The starting design was a 63-residue minibinder of three strands and a helix, set against a universal stress protein from Bacillus. The structures and outcomes I will describe all came from computation, with no affinity ever measured.

Target sequence: MINKFSKVLVAYDGSDLSKKAVEYAKNLVQNDEKAELEVVTVMTVSTFIGAYEAYSFMEMRKVAEAAANTRVREGKQLLEGIPNKTGVQILEGDPAMQIIQYAEEKNFDVIVMGSRGLGKVREFFLGSVSHNVVQMAKCPVFIIK

Starting binder: MDEDDDDFEINFVFIVDDDDPKSAKAKLQVKRKKGGKIIESEFEEDVTFEEAIEIINEFLALR

The two are predicted to dock like this:
Amino acid sequence: MINKFSKVLVAYDGSDLSKKAVEYAKNLVQNDEKAELEVVTVMTVSTFIGAYEAYSFMEMRKVAEAAANTRVREGKQLLEGIPNKTGVQILEGDPAMQIIQYAEEKNFDVIVMGSRGLGKVREFFLGSVSHNVVQMAKCPVFIIK
Amino acid sequence: MDEDDDDFEINFVFIVDDDDPKSAKAKLQVKRKKGGKIIESEFEEDVTFEEAIEIINEFLALR
Repeated sequence: MINKFSKVLVAYDGSDLSKKAVEYAKNLVQNDEKAELEVVTVMTVSTFIGAYEAYSFMEMRKVAEAAANTRVREGKQLLEGIPNKTGVQILEGDPAMQIIQYAEEKNFDVIVMGSRGLGKVREFFLGSVSHNVVQMAKCPVFIIK
Repeated sequence: MDEDDDDFEINFVFIVDDDDPKSAKAKLQVKRKKGGKIIESEFEEDVTFEEAIEIINEFLALR
């Protein structure tokens, strides 16, 4: 008998829809304890204009790291209650590209994510991250709305 | 123009709009891709949770 999913990736940014996405992903793996479920959160700190104000950059990075660590703690709590191998990973960079690249590099079979994240423009069904993941991912994608 | 232009993939997007994953129905969109971009959506249909799992299992078996 072939396992249904071996590796499921969930994108988490702290939004209500991303929390719903984690819960949906737990349900996807519930029938196969050998399946693995990873939550990823992406830390973004802009360095486009360089580091000519290095002190301000270091402070912005500290804030971003603290927020990412909060999302890691939240992700670990959300993953409780299943026997599967689980993990939470921080990625750094453009959220969509990091999610897509990580899924390919680690051979994830499915991506699960919310349709929108924090601070979304409500006139769009998909936020920019989920839109780009849908466009570019090489594995099936669940979009939670 | 190089060696990567003729690659073709089919991918699946499931849009879920319910509170209970097991009772949820998803809207399945089948995506045809070339060169890493979606070139068309072939289908849009309602599927159950169990049907989505079966579709993904068949997709994975082809990899």

The binder's first strand lay along the target's last, with F12, F14 and V16 making backbone hydrogen bonds to target V141, I143 and K145. Its helix rested on a largely hydrophobic face that included target Y24, L28, F5, P140 and F142. At the edges, binder D19 formed a salt bridge with target K20, and binder R63 with target D109.

A script made each mutant by editing the best design so far, which I will call the baseline. Edits always refer to binder residues.

## Mutant 1

With N11G/D19M, predicted affinity fell. In the loop after the first strand, D19 gave up its salt bridge with target K20, and the methionine leaned on target E23 and Y24. Glycine removed N11's faint touch on target A137, C139 and P140, and the binder shifted. Either the lost charge pair or a floppier strand could have been responsible.

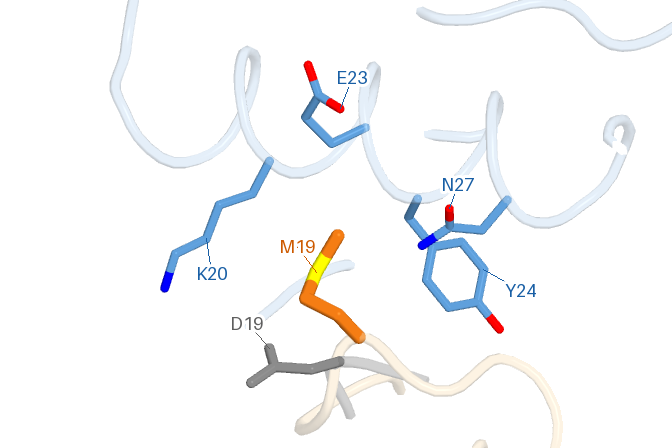
D19M near target K20, E23, Y24 and N27, with the old binder overlaid on the new pose (old side chain gray, new orange, target residues blue). Here and below, any dashes link polar atoms that lie close in one sampled model; only those that persist from model to model count as bonds in the text.

## Mutant 2

E9Y/L60H lowered predicted affinity. On the first strand, tyrosine settled against target K138, which E9 had only brushed. On the helix, histidine failed to keep L60's contacts with target F5 and D109. A polar ring may have been a poor substitute for leucine there, although the edits were not separated.

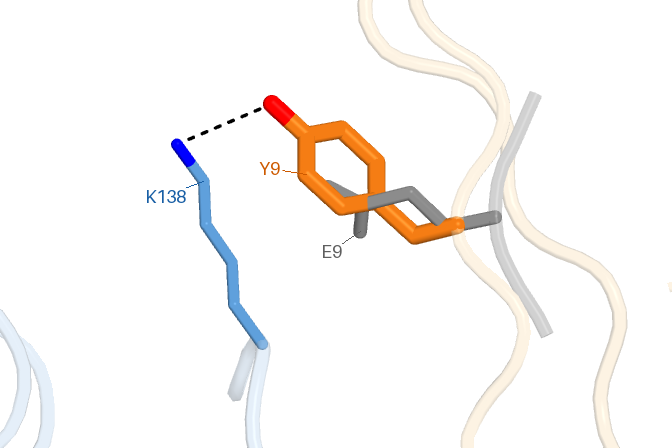
E9Y beside target K138.

## Mutant 3

Predicted affinity dropped sharply for V16W/D17W, and no reliable pose emerged. V16 had fitted against target Y24 and I144 while bonding to the target's backbone, and D17 had rested on target K145. Adjacent tryptophans were probably too bulky for this end of the paired strands.

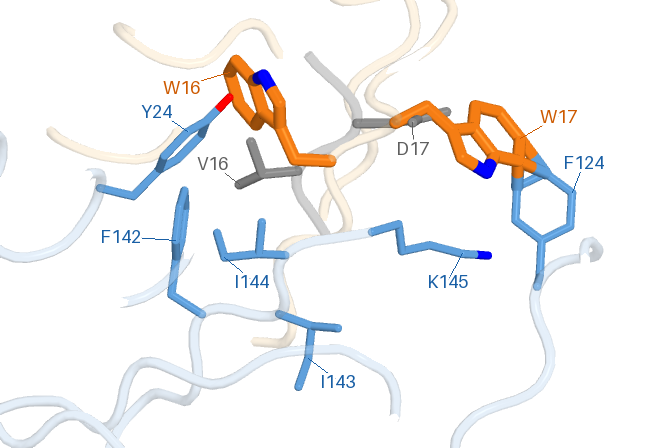
V16W/D17W among target Y24, F124, F142, I143, I144 and K145.

## Mutant 4

I15L gave much lower predicted affinity. Isoleucine had packed from the first strand against target F125 and K145, whereas the leucine version could not be placed with confidence. These side chains are isomers, so I would suspect shape: isoleucine branches at the beta carbon, which tends to favor strands.

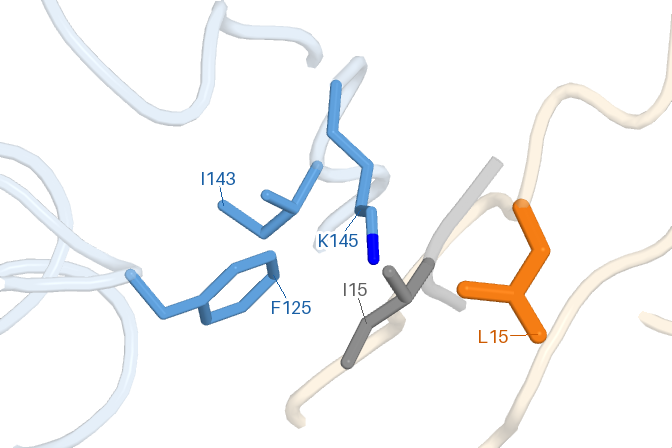
I15L overlaid on the earlier pose, near target F125, I143 and K145.

## Mutant 5

For I38L/I53L, predicted affinity was lower. Position 38, on the third strand, had no lasting target contact either way. Helix position 53 still touched target F5, but neighboring I56 lost target V110 and P140, and F49 lost target N27. The helix may have seated less well, through either edit.

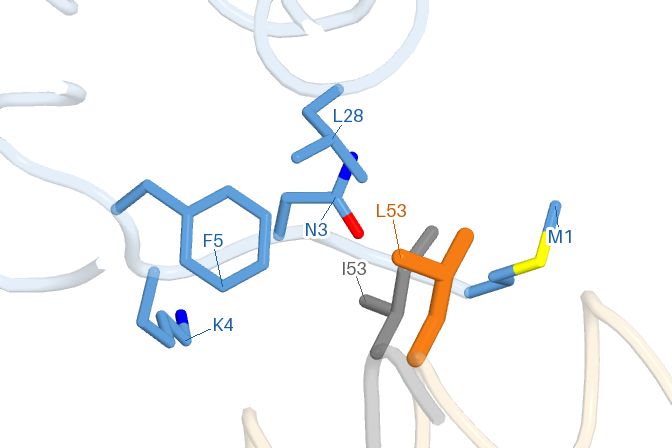
I53L with target M1, N3, K4, F5 and L28.

## Mutant 6

V16A/F59L brought a steep fall in predicted affinity and left the pose uncertain. Both edits shrank hydrophobic side chains: V16 had met target Y24 and I144, and F59, late in the helix, had covered target P140. Alanine could still offer backbone hydrogen bonds, but much less packing.

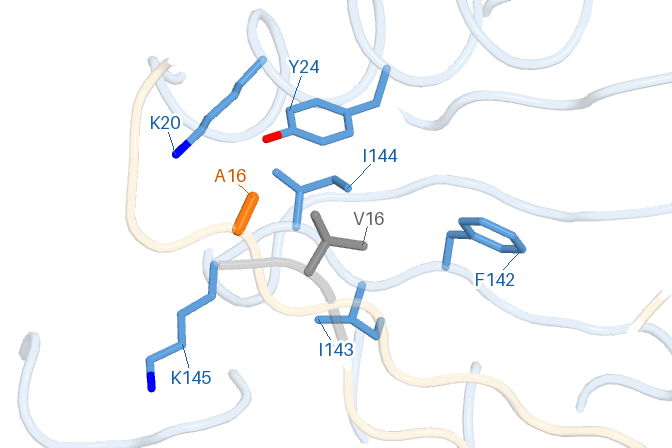
V16A amid target K20, Y24, F142, I143, I144 and K145.

## Mutant 7

F59L alone also lowered predicted affinity, though less severely, again without a dependable pose. Leucine may have fitted target P140 less well than the flat aromatic ring. The milder fall suggested that V16A had added damage of its own in the previous mutant.

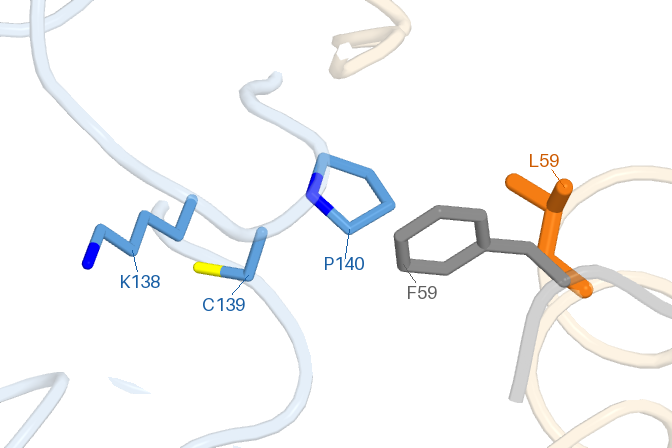
F59L near target K138, C139 and P140.

## Mutant 8

Predicted affinity was far lower with A52Y/R63Q, and the binder had no convincing placement. Small A52 had sat against target F142, where tyrosine might have propped the helix away. Glutamine also removed the terminal charge that had paired with target D109. I could not apportion the blame.

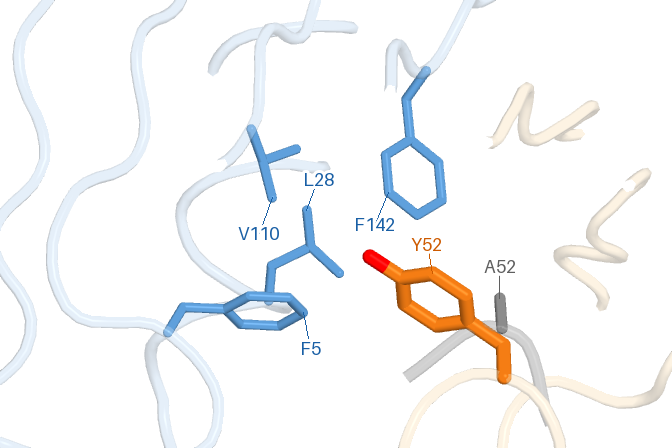
A52Y overlaid on the earlier pose, beside target F5, L28, V110 and F142.

## Mutant 9

L60I raised predicted affinity and became the baseline. Isoleucine kept leucine's contacts with target F5 and D109, while binder N57 and R63 gained hydrogen bonds to the backbone of target K4 and K138, respectively. The different branching may have let the end of the helix settle more favorably.

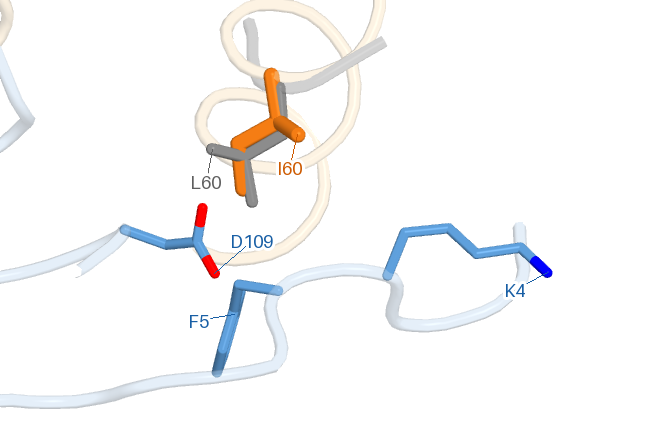
L60I beside target K4, F5 and D109.

## Mutant 10

With F12S, predicted affinity fell a long way, and no trustworthy pose remained. F12's contact had been a backbone hydrogen bond to target V141, which serine could also make in principle. Perhaps the large ring had supported the binder's fold and so held the strand in position.

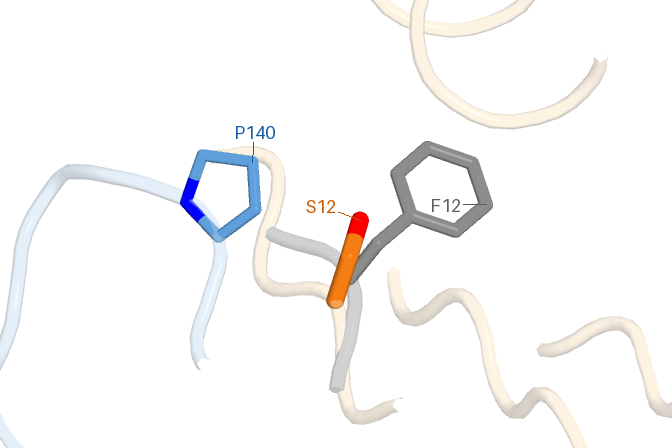
F12S near target P140.

## Mutant 11

I15M sharply reduced predicted affinity. The baseline's isoleucine had lain against target I143 and K145, but with flexible, unbranched methionine the pose was unresolved. Together with leucine, this suggested that the position needed isoleucine's shape as well as its hydrophobicity.

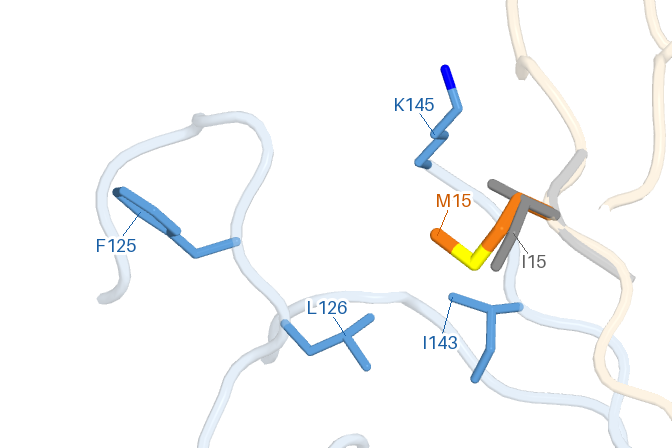
I15M with target F125, L126, I143 and K145.

## Mutant 12

K31R/I56M left predicted affinity much lower. On the second strand, arginine extended lysine's hydrogen bonding from the backbone of target Q135 to V134 and A137, and touched target M136. On the helix, methionine retained target F5 but lost V110, P140 and F142, while binder F49 left target Y24 and L28. That loss of hydrophobic packing seemed the likelier cause.

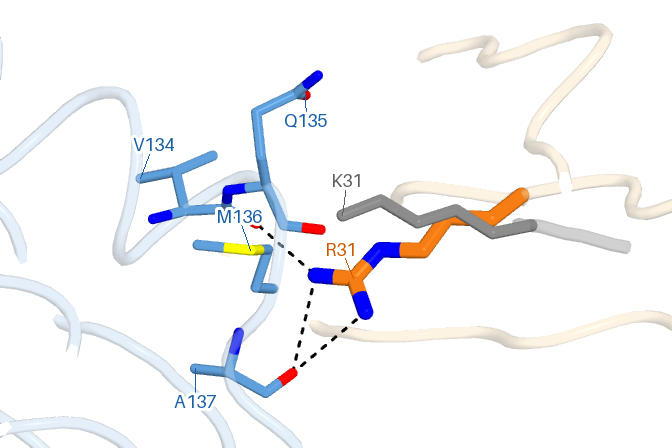
K31R alongside target V134, Q135, M136 and A137.

## Mutant 13

Predicted affinity plunged with R63Y. The terminal arginine had hydrogen-bonded to the backbone of target K138, whereas tyrosine found no stable partner, and binder F49 lost target Y24. As with glutamine earlier, the missing positive charge near target D109 may have mattered.

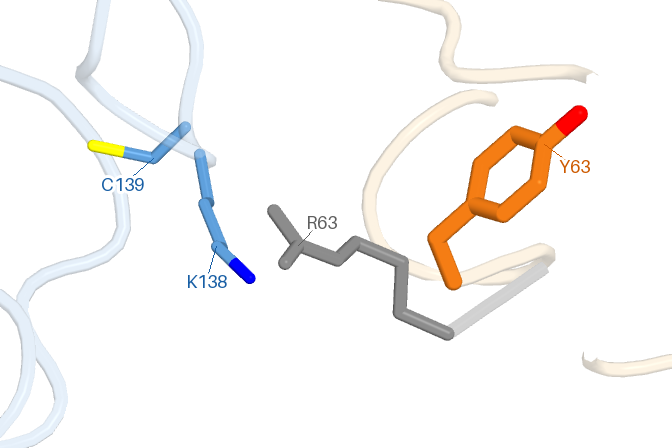
R63Y near target K138 and C139.

## Mutant 14

For F12Y/T48D, predicted affinity rose, and both edits entered the baseline. Tyrosine preserved the aromatic ring and the backbone bond to target V141, while position 48, just before the helix, stayed off the target. Binder E50 picked up target M1, but V16 lost target F142 and R63 lost its bond to target K138. These contacts did not clearly explain the gain.

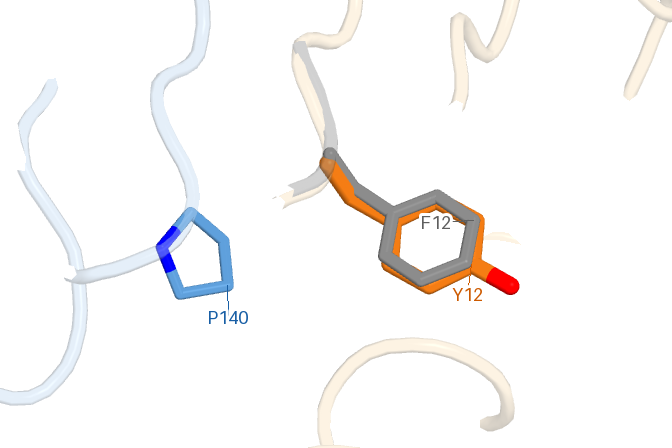
F12Y near target P140.

## Mutant 15

E40R/F59T left predicted affinity about the same, and the baseline stood. Position 40, on the third strand, made no steady contact with either charge. Threonine gave up F59's packing on target P140, while binder K31 gained a bond to target V134 and I53 reached target N3. So the ring was dispensable in this setting, and lost packing alone seemed insufficient to explain F59L.

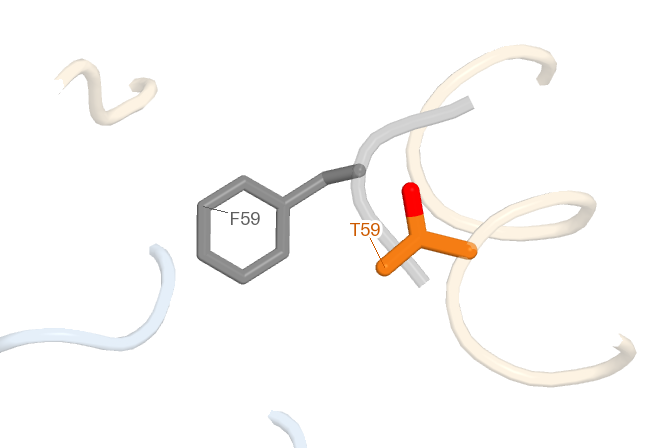
F59T, with the old binder overlaid on the new pose and no target residue close enough to draw.

## Mutant 16

Predicted affinity was far lower for N11Y/F14Y, which yielded no credible pose. N11 had been hydrogen-bonding to the backbone of target A137 and C139, and F14 had packed on target F142 in the middle of the strand pairing. Losing the small amide or burying a hydroxyl could each have been costly.

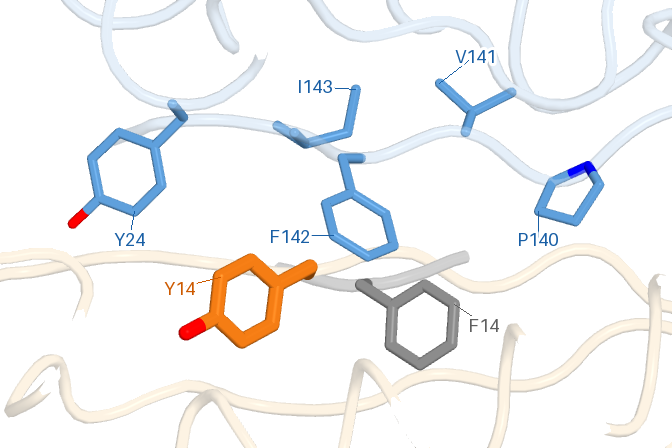
F14Y among target Y24, P140, V141, F142 and I143.

## Mutant 17

A24I/E40I gave higher predicted affinity, and both were carried forward. Neither position had held a steady target contact. Now I24, on the second strand, grazed target Y24, I40 packed against target Q135, and binder V16 regained target F142, though some other contacts slipped. The isoleucines may have added packing or stiffened the binder's sheet; neither was tried alone.

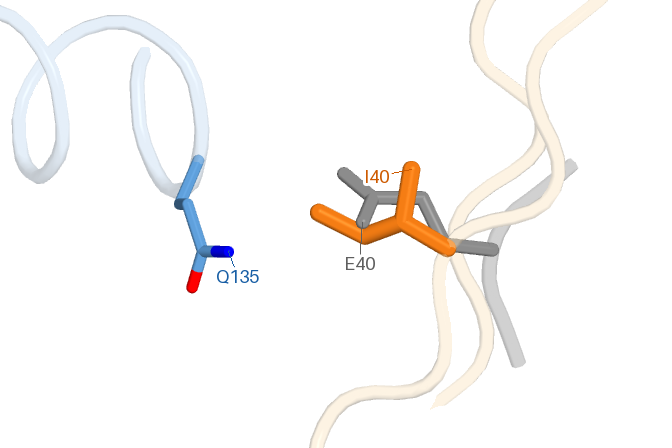
E40I beside target Q135.

## Mutant 18

With V13G/D18E, predicted affinity fell steeply. In the loop, glutamate kept D18's salt bridge with target K20 and its backbone bond to target K145. Glycine, however, scarcely reached target V134, where V13 had packed, and binder N11 and Q29 lost hydrogen bonds to the target. A loosened first strand seemed the more plausible explanation.

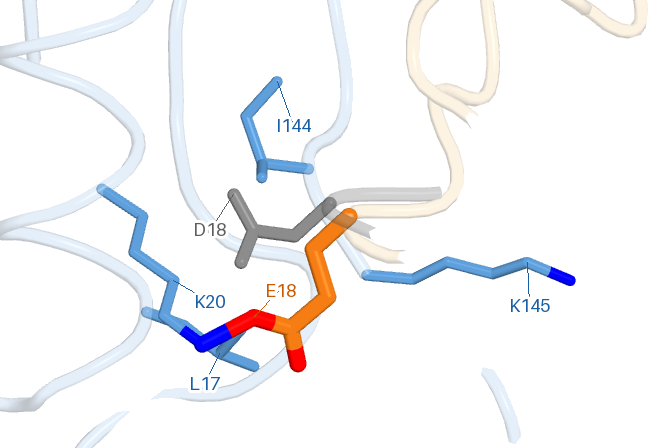
D18E with target L17, K20, I144 and K145.

## Mutant 19

M1H/I39Y made little difference to predicted affinity and was not kept. Neither the binder's first residue nor position 39, on the third strand, engaged the target steadily before or after, which fitted the result.

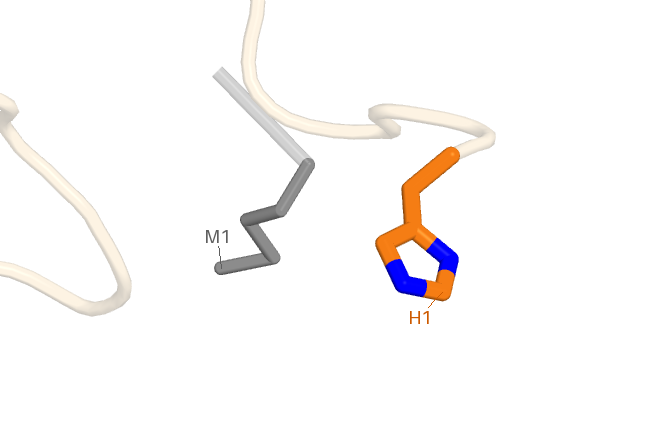
M1H, with the old binder overlaid on the new pose and no target residue within drawing range.

## What the predictions favored

The best design was mutant 17, carrying F12Y/A24I/E40I/T48D/L60I. Its modelled interface was confident, and its predicted affinity was far higher than at the start.

Final binder: MDEDDDDFEINYVFIVDDDDPKSIKAKLQVKRKKGGKIIISEFEEDVDFEEAIEIINEFIALR

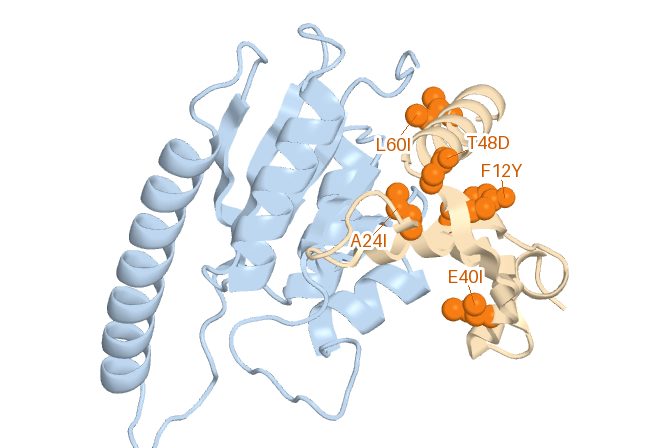
The final complex, with the target pale blue, the binder pale orange and side chains changed from the start as orange spheres.

Above all, the predictions favored a well-supported strand paired with target V141 through K145. That meant an aromatic ring at binder position 12, isoleucine at 15 and, judging from combined edits, valine at 13 and 16 and phenylalanine at 14.

They also favored a snug hydrophobic helix face, with F49 on target Y24 and L28, I53 and I56 around target F5, and isoleucine at 60. Position 59 was less clear-cut. Around the rim, the best design placed N11, Q29 and K31 against target backbone, I40 against target Q135, and charged E9, D18 and R63 opposite target K138, K20 and D109.

The changes to avoid, by these predictions, were glycine or serine in the paired strand, extra bulk at its tight positions, swaps that disturbed the packing of I15 or I56, and loss of the terminal arginine.